# Mutations in a nanobody against a bacterial HPt domain

The nanobody covers a mostly helical surface of a bacterial HPt domain-containing protein, where leucines and small residues form a nonpolar patch bordered by charged side chains. All structures and outcomes here are computed by a structure prediction model, and no binding is measured.

Target sequence: MSTEKIRVAIDPDLQDLIPGFLENRGKDLGKMREALLAEDLEILRSIGHSLKGVGGGYGFHRISEIGAAIETSAKAGDLDSITPQLDNLADYLERLEVVYE

Starting nanobody: QVQLVETGGGLVQPGGSLRLSCTASGFIFGFSAMNWVRQAPGKGLEWLSGIRAFTLRKYYADSVKGRFTISRDNAKNTLYLQMNSLQPDDTAVYFCAKTGGRGILVNLDAPGIIWGQGTQVTVSS

Co-folded model of the target and the binder:
């Protein structure tokens, strides 16, 4: 796993919203991990769809990309492809450094 | 206010086990790496273990590797330390701790470290 930070520039007008947004993404990660263990494809699809839709609005395009990949894999019944995408999301959130400009 | 509260300490015989808990409030627990540190009587602080917030990767000092297991439950804002095969030289006050930021605690002398109150663990016959 890389230790290099991922810098994302966000509109300062959104600064008050960002901690709550990112906290919800951590909760989504936890729920998807539980769903994966339960092999619950519908929960994985639903959360993947939500991530796809919300990431770009705040400027976190990688979150939208990961969400889309999870949704696609869940629709296909491909649980094995979902594990690395959850790891990708966890790594992104861990390395994320938000800057306001 | 930021607060860390340790529980689960006590007296155990050599070879025994204990599970410590640390309950966090006043910050977003799920964002921060968390750490366990101990201080034996008359000794300095010894970092024992850390766990990352999102990847959940675990790190251990050589002195406890294989005997202690760190874990966390982000839904309950709680950090754990499972301690097995305890020996008298594990006797110490055990603290949970975090940096002022989000990373694993690297330098115990750094400013801005948030400490719990500590819980006493005594390993004695």
């Amino acid at each position: 796993m890389s230790t290099e930070k991922i810098r994302v520039a966000i509109d300062p007008d959104l600064q008050d919203l960002i901690p709550g947004f990112l906290e919800n993404r951590g909760k989504d990660l936890g729920k998807m991990r539980e769903a994966l263990l339960a092999e619950d494809l519908e929960i994985l699809r639903s959360i993947g769809h939500s991530l796809k839709g919300v990431g770009g609005g705040y400027g976190f395009h990688r979150i939208s990309e990961i969400g889309a990949a999870i949704e696609t894999s869940a629709k296909a019944g491909d649980l094995d492809s979902i594990t690395p995408q959850l790891d990708n999301l966890a790594d992104y959130l861990e390395r994320l450094e938000v800057v306001y400009e | 206010q930021v607060q860390l509260v340790e529980t689960g300490g006590g007296l155990v015989q050599p070879g025994g086990s204990l599970r410590l808990s640390c309950t966090a409030s006043g910050f977003i627990f799920g964002f921060s790496a968390m750490n366990w540190v101990r201080q034996a009587p008359g000794k300095g602080l010894e970092w024992l273990s850390g766990i990352r917030a999102f990847t959940l990767r675990k790190y251990y000092a050589d002195s406890v590797k294989g005997r202690f297991t760190i874990s966390r439950d982000n839904a309950k804002n709680t950090l754990y330390l499972q301690m097995n095969s305890l020996q008298p030289d594990d006797t110490a006050v055990y603290f949970c701790a975090k940096t002022g930021g989000r990373g694993i605690l690297v330098n115990l002398d750094a400013p801005g470290i948030i400490w719990g109150q500590g819980t006493q663990v005594t390993v004695s016959s």

Residues are numbered sequentially along each chain, not by an antibody scheme. In the binder's CDR1 loop, Ile28 touches target Glu23, while Phe31 lies against target Pro19, Leu22 and Glu23. In CDR2, Phe54 covers the nonpolar patch, and residues 52 to 55 gather around target Glu94. Arg102 of CDR3 hydrogen-bonds to the target's backbone. Each step mutates the running best, initially this design, and is compared with it.

## Step 1: T55Y

What happens when tyrosine replaces the binder's Thr55?

Prediction: T55Y makes predicted binding much weaker. Threonine rests against target Ala90 and Glu94, with a backbone hydrogen bond to the latter. The variant cannot be placed reliably, perhaps because the ring is too large to sit so close to the helix.

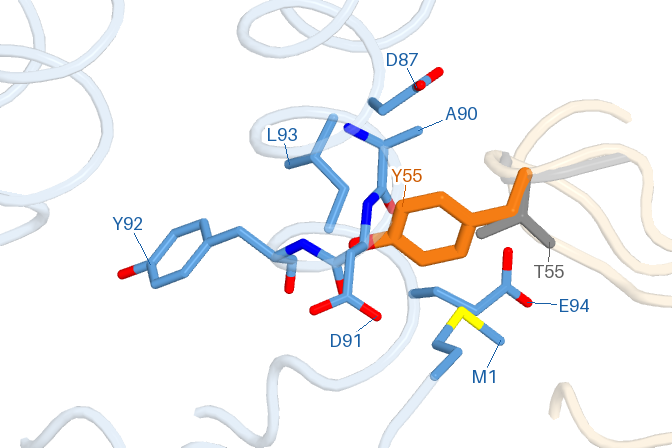
T55Y overlaid on the earlier pose, with the old side chain gray, the new one orange and target residues, including Ala90 and Glu94, blue. Each close-up shows one of several predicted models, with close polar atoms joined by dashes; the text follows the consensus of the predictions, so the two can differ.

## Step 2: F54I

How does isoleucine compare with phenylalanine at binder position 54?

Prediction: With F54I, the modelled interface deteriorates sharply. Phe54 spans target Gly26, Leu29, Ala90, Leu93 and Glu94, and without it no dependable binding mode emerges. Glycine and alanine probably leave a shallow hollow that suits a flat ring better than a branched chain.

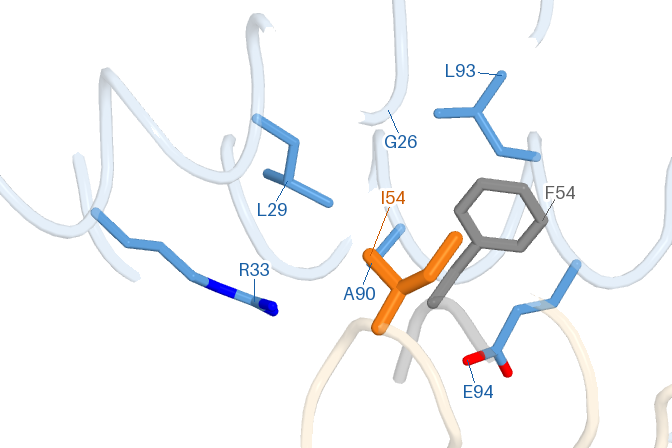
F54I beside target Gly26, Leu29, Ala90 and Leu93.

## Step 3: L56G and R102H

What follows from glycine at CDR2 position 56 and histidine at CDR3 position 102?

Prediction: The L56G, R102H variant is expected to be a far weaker binder, and its placement is uncertain. Leu56 only grazes target Arg33, whereas Arg102 hydrogen-bonds to the backbone of target Leu93 and Leu96. Histidine may fall short of those partners, and glycine may loosen the loop; the two effects cannot be separated.

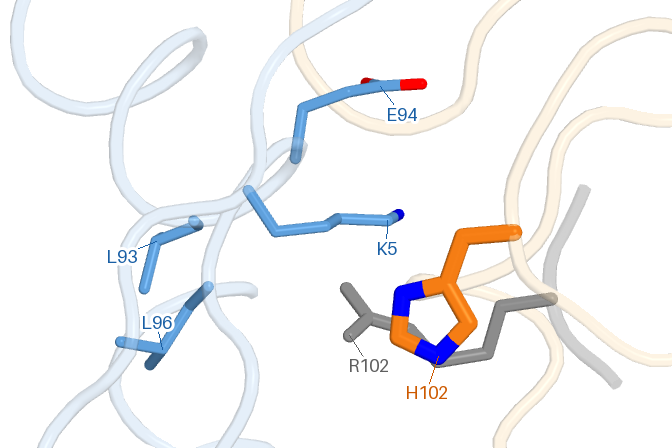
R102H near target Leu93, Glu94 and Leu96.

## Step 4: R52I

What does a nonpolar residue do in place of the binder's Arg52?

Prediction: Predicted binding is much weaker after R52I. Arginine lies against target Glu94, while the isoleucine variant has no convincing fit. A long, positive side chain is plausibly a better neighbor for that acid.

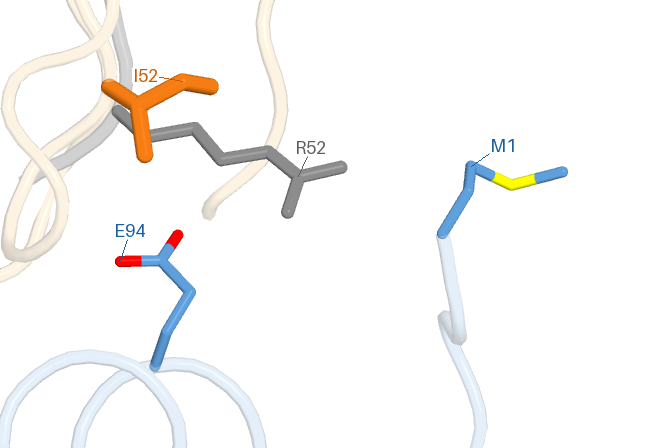
R52I with target Met1 and Glu94.

## Step 5: F54R

How does arginine fare at binder position 54?

Prediction: F54R causes the modelled interface to deteriorate severely. The ring's contacts, including target Leu29 and Leu93, give way to an ill-defined complex. Burying a charge among leucines is likely to be costly.

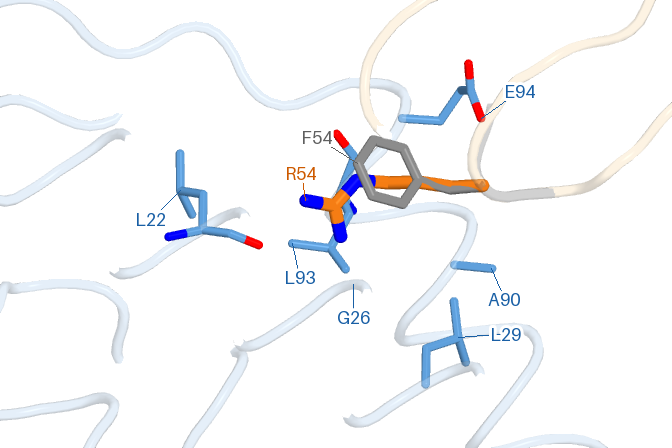
F54R superimposed on the earlier pose, near target Gly26, Leu29 and Leu93.

## Step 6: F31I

What if isoleucine replaces Phe31 in CDR1?

Prediction: The modelled interface improves with F31I, and this variant becomes the running best. Ile31 keeps the contacts with target Pro19, Leu22 and Glu23, and binder Phe54 now reaches Leu22 too. The smaller side chain may let both loops settle closer to the helix.

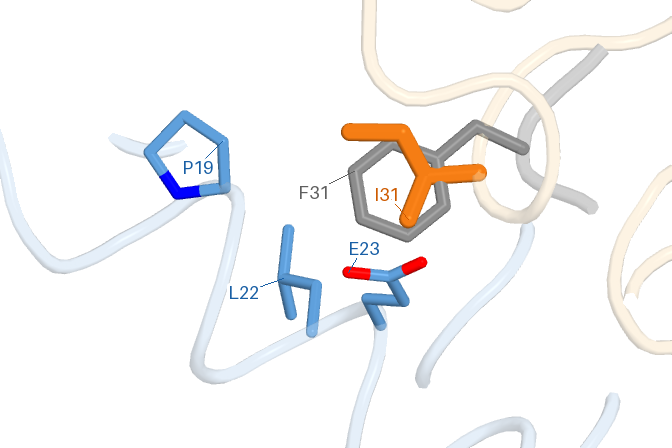
F31I against target Pro19, Leu22 and Glu23.

## Step 7: I31W and F54Y

What comes of enlarging binder residues 31 and 54 together?

Prediction: I31W with F54Y gives far weaker predicted binding. Trp31 retains target Leu22 but loses Pro19 and Glu23. Tyr54 keeps most of the ring's contacts and hydrogen-bonds to the backbone of Leu22, while binder Arg102 gains a bond to the backbone of target Glu94. The added bonds evidently do not compensate, though either mutation could be responsible.

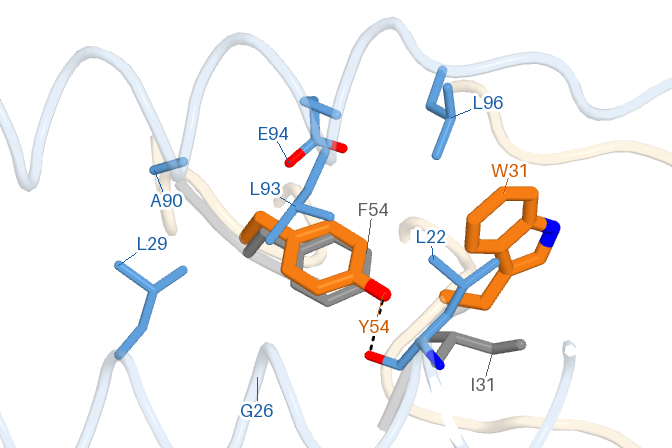
I31W and F54Y with target Leu22, Gly26, Leu29 and Leu93.

## Step 8: I31M

How does methionine behave at binder position 31?

Prediction: The I31M variant is expected to be a weaker binder. Met31 touches target Leu22 but no longer Pro19 or Glu23, and binder Phe54 loses its own contact with Leu22. A flexible, unbranched chain seems to fill this spot less well than isoleucine.

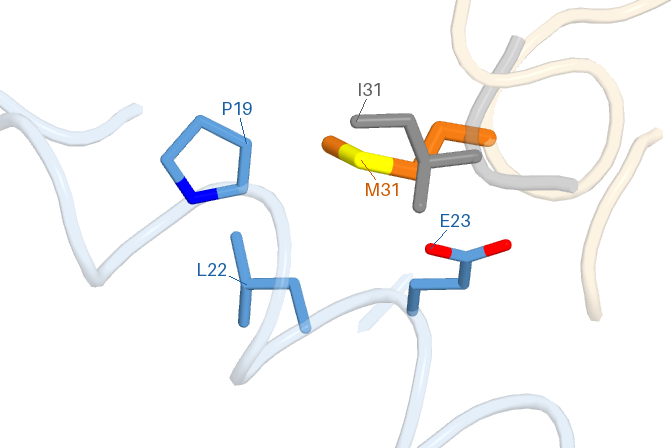
I31M beside target Pro19, Leu22 and Glu23.

## Step 9: I28D and F54V

What do aspartate at binder position 28 and valine at 54 do together?

Prediction: Under I28D and F54V, the modelled interface deteriorates greatly. In the running best, Ile28 meets target Pro19 and Glu23 and Phe54 covers the nonpolar patch; the variant has no reliable placement. Aspartate may repel Glu23 and valine may underfill the patch, but neither is tested alone.

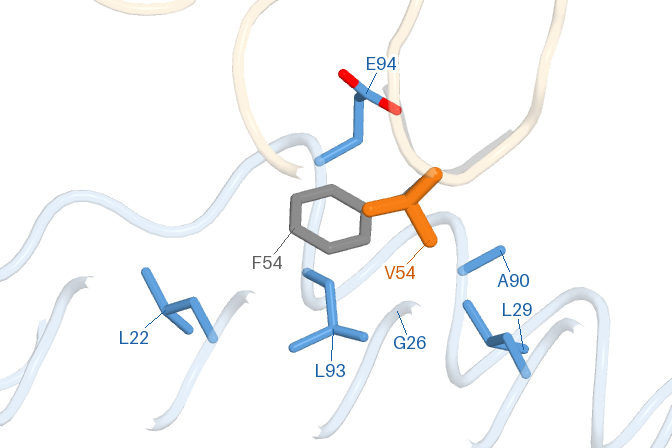
F54V laid over the earlier pose, among target Leu22, Leu29 and Leu93.

## Step 10: T55S

Does the methyl group of binder Thr55 matter?

Prediction: T55S, which removes it, weakens predicted binding. Serine keeps the backbone hydrogen bond to target Glu94 and adds one from its side chain, but gives up the packing against Ala90 and Glu94. That packing appears to be worth more than the new bond.

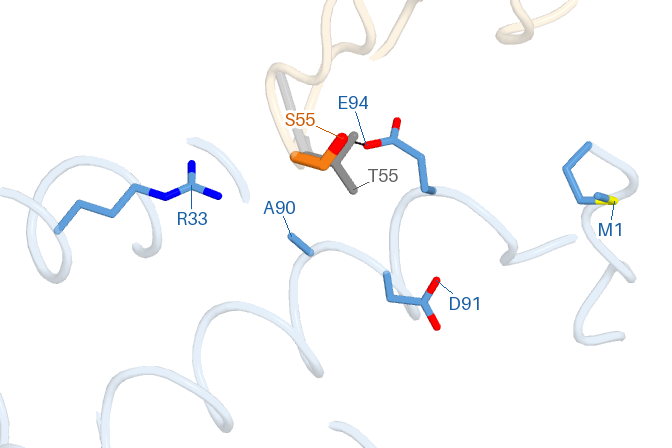
T55S near target Ala90, Asp91 and Glu94.

## Step 11: F54W

What happens with a larger ring system at binder position 54?

Prediction: F54W is expected to make a much weaker binder. Phenylalanine fits between target residues including Leu22, Leu29 and Leu93, whereas tryptophan leaves the binding mode unresolved. The hollow apparently selects for size as well as aromatic character.

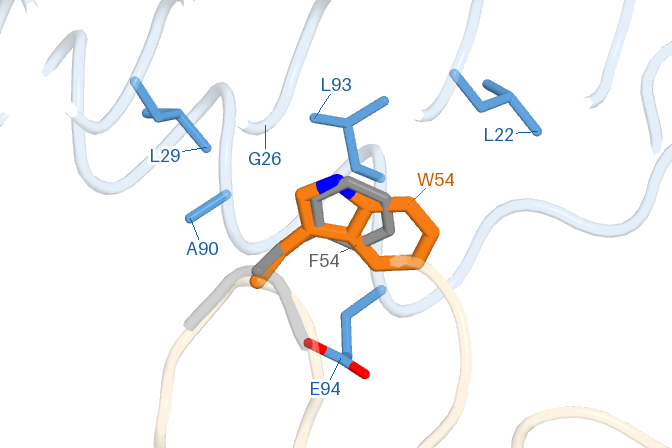
F54W with target Leu22, Gly26, Leu29 and Leu93.

## Step 12: T55E

What is the effect of glutamate at binder position 55?

Prediction: The modelled interface deteriorates steeply with T55E. No well-defined arrangement replaces threonine's contacts with target Ala90 and Glu94. Glutamate is longer and would bring a negative charge near target Asp91 and Glu94, so crowding and repulsion are both plausible.

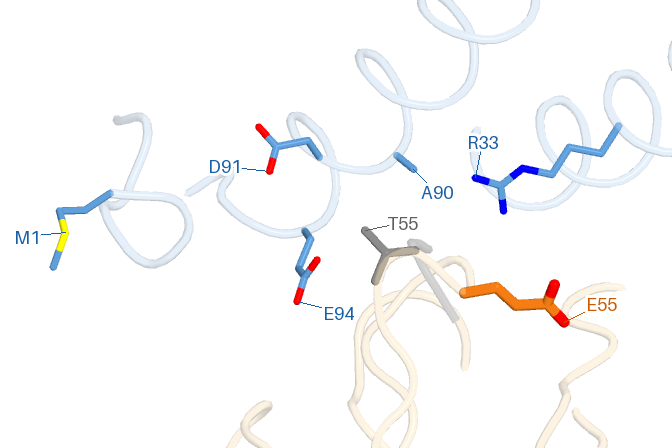
T55E beside target Ala90, Asp91 and Glu94.

## Step 13: I31K

How does a positive charge fare at binder position 31?

Prediction: I31K leaves predicted binding far weaker. Isoleucine lies against target Pro19, Leu22 and Glu23; with lysine, the model cannot settle on a complex. Any attraction to Glu23 probably fails to repay the loss of compact, nonpolar packing.

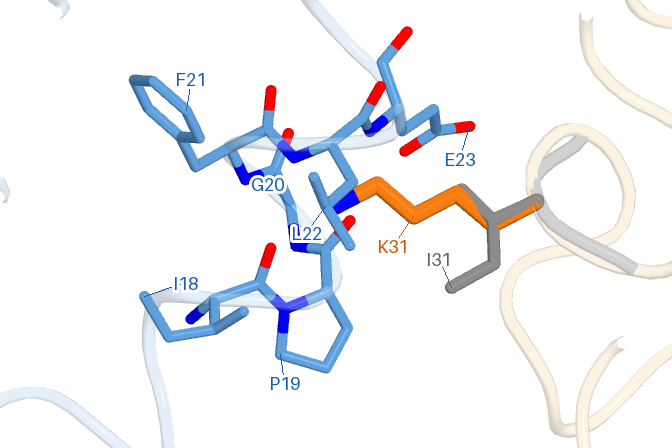
I31K overlaid on the earlier pose, by target Pro19, Leu22 and Glu23.

## Step 14: Y59L

What if leucine replaces Tyr59 in CDR2?

Prediction: Y59L makes predicted binding stronger and joins F31I in the running best. Neither tyrosine nor leucine touches the target consistently, so the contacts do not explain the gain.

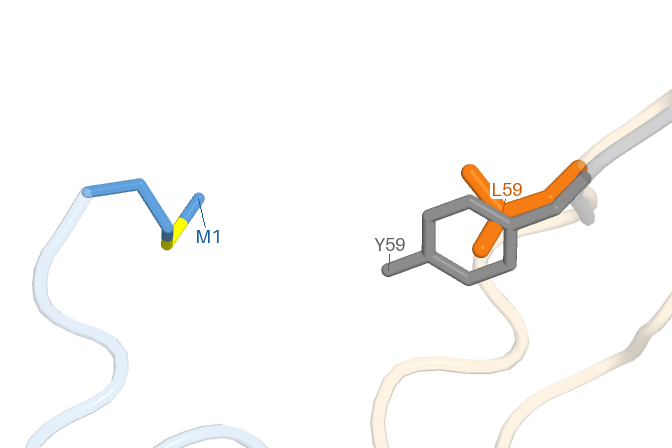
Y59L with target Met1.

## Step 15: I28L and F54I

How does the binder respond to leucine at 28 and isoleucine at 54?

Prediction: With I28L and F54I, it is expected to be a much weaker binder. The contacts of Ile28 with target Pro19 and Glu23, and of Phe54 with the nonpolar patch, have no trustworthy counterpart in the variant. F54I alone has a similar effect in step 2, so it may suffice here.

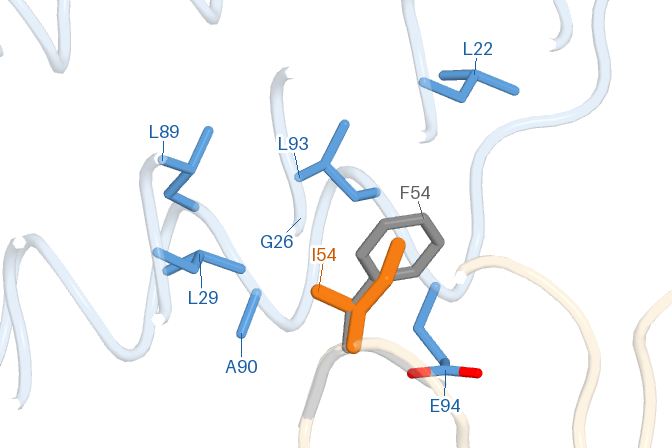
F54I placed on the earlier pose, near target Leu22, Leu29 and Leu93.

## Step 16: I28L and I31F

What if leucine at binder position 28 accompanies a return to phenylalanine at 31?

Prediction: The modelled interface deteriorates greatly with I28L and I31F. Leu28 still touches target Pro19 and Glu23, but Phe31 keeps only target Leu22, which binder Phe54 no longer reaches. This agrees with the preference for isoleucine in step 6, although I28L may contribute.

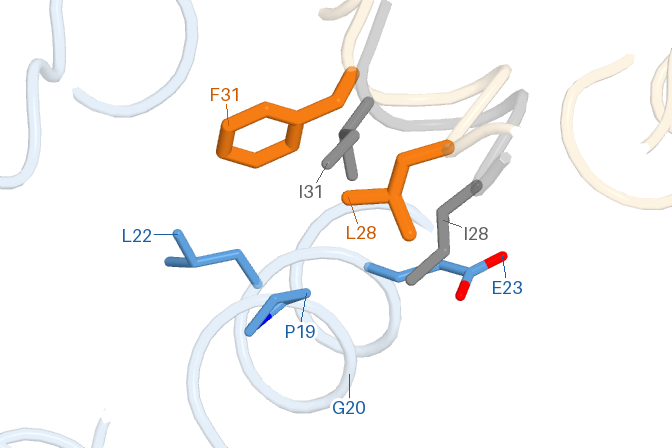
I28L and I31F beside target Pro19, Leu22 and Glu23.

## Step 17: F54R

What does arginine do at position 54 now that the binder carries Ile31 and Leu59?

Prediction: F54R again makes predicted binding far weaker. Without the ring against target Leu22, Leu29 and Leu93, the nanobody has no clear position. The patch still seems too nonpolar for a charge.

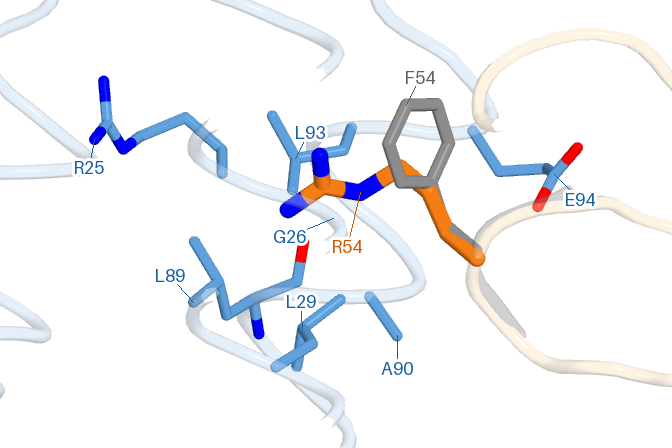
F54R laid onto the earlier pose, among target Gly26, Leu29 and Leu93.

## Step 18: S32Y and R52K

What results from tyrosine at CDR1 position 32 and lysine at CDR2 position 52?

Prediction: The S32Y, R52K variant is expected to be a stronger binder, and both mutations enter the running best. Lys52 lies against target Glu94 as arginine does, preserving the positive charge. Neither Ser32 nor Tyr32 makes a lasting target contact. The contacts leave the gain unexplained, and neither mutation can be credited alone.

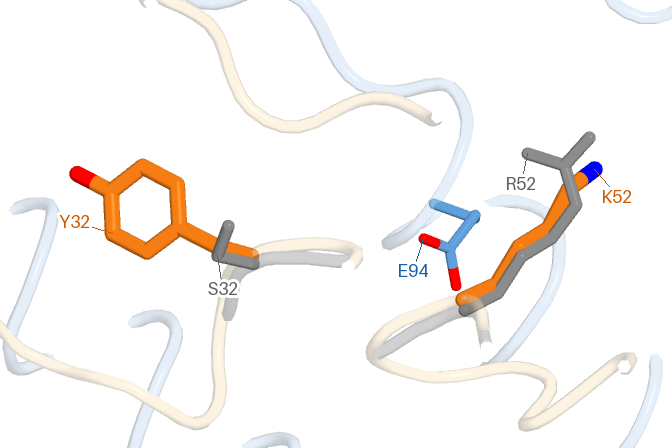
S32Y and R52K with target Glu94.

## Step 19: T55V

Does the hydroxyl group of binder Thr55 matter?

Prediction: T55V, which swaps it for a methyl, leaves predicted binding about the same, and the running best keeps threonine. Valine preserves the packing against target Ala90 and Glu94 and the backbone hydrogen bond. Binder Leu56 gains contact with target Arg33, while binder Phe54 loses target Leu22. A small, branched shape seems to count for more than the hydroxyl.

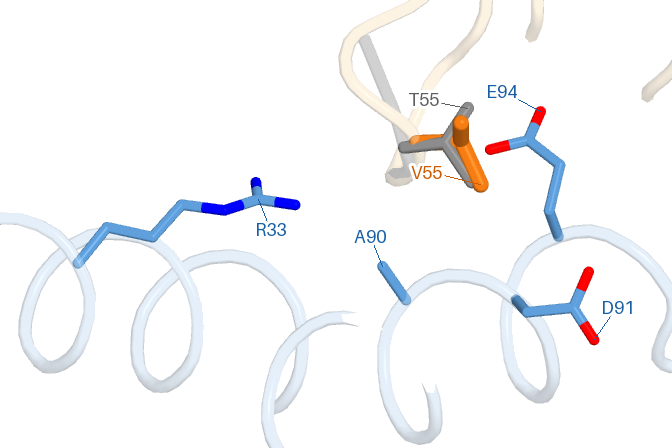
T55V near target Arg33, Ala90 and Glu94.

## The final design: F31I, S32Y, R52K and Y59L

The best design overall comes from step 18: QVQLVETGGGLVQPGGSLRLSCTASGFIFGIYAMNWVRQAPGKGLEWLSGIKAFTLRKLYADSVKGRFTISRDNAKNTLYLQMNSLQPDDTAVYFCAKTGGRGILVNLDAPGIIWGQGTQVTVSS

It is expected to be a much stronger binder than the starting nanobody, though confidence in its modelled interface is only moderate.

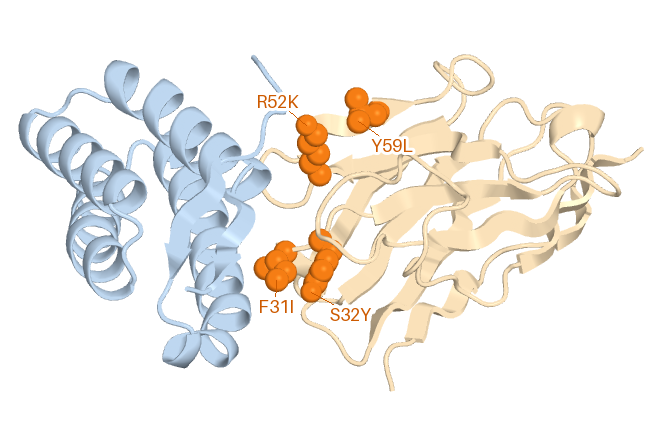
The whole final complex, with the target pale blue, the binder pale orange and the side chains that differ from the start as orange spheres.

## What does this target want from a binder?

The predictions favor phenylalanine at binder position 54, covering the hollow around target Gly26 and Ala90 while its backbone hydrogen-bonds to target Arg33 and Glu94. They favor isoleucine at 31, which shares the surface around target Pro19 and Glu23 with binder Ile28.

Around target Glu94, they favor a long, positive side chain at binder position 52, backbone hydrogen bonds from 53 to 55, and a small, branched threonine or valine at 55. Binder Arg102 bonds to the backbone of target Leu93 and Leu96, though its contribution is never isolated. Binder Leu59, and Tyr32 together with Lys52, are favored for reasons the contacts do not reveal.

The predictions argue against aliphatic, charged or larger residues at binder position 54, long or bulky ones at 31, isoleucine at 52, and bulk, negative charge or a missing methyl at 55. On this surface, they favor close packing over extra hydrogen bonds gained at its expense.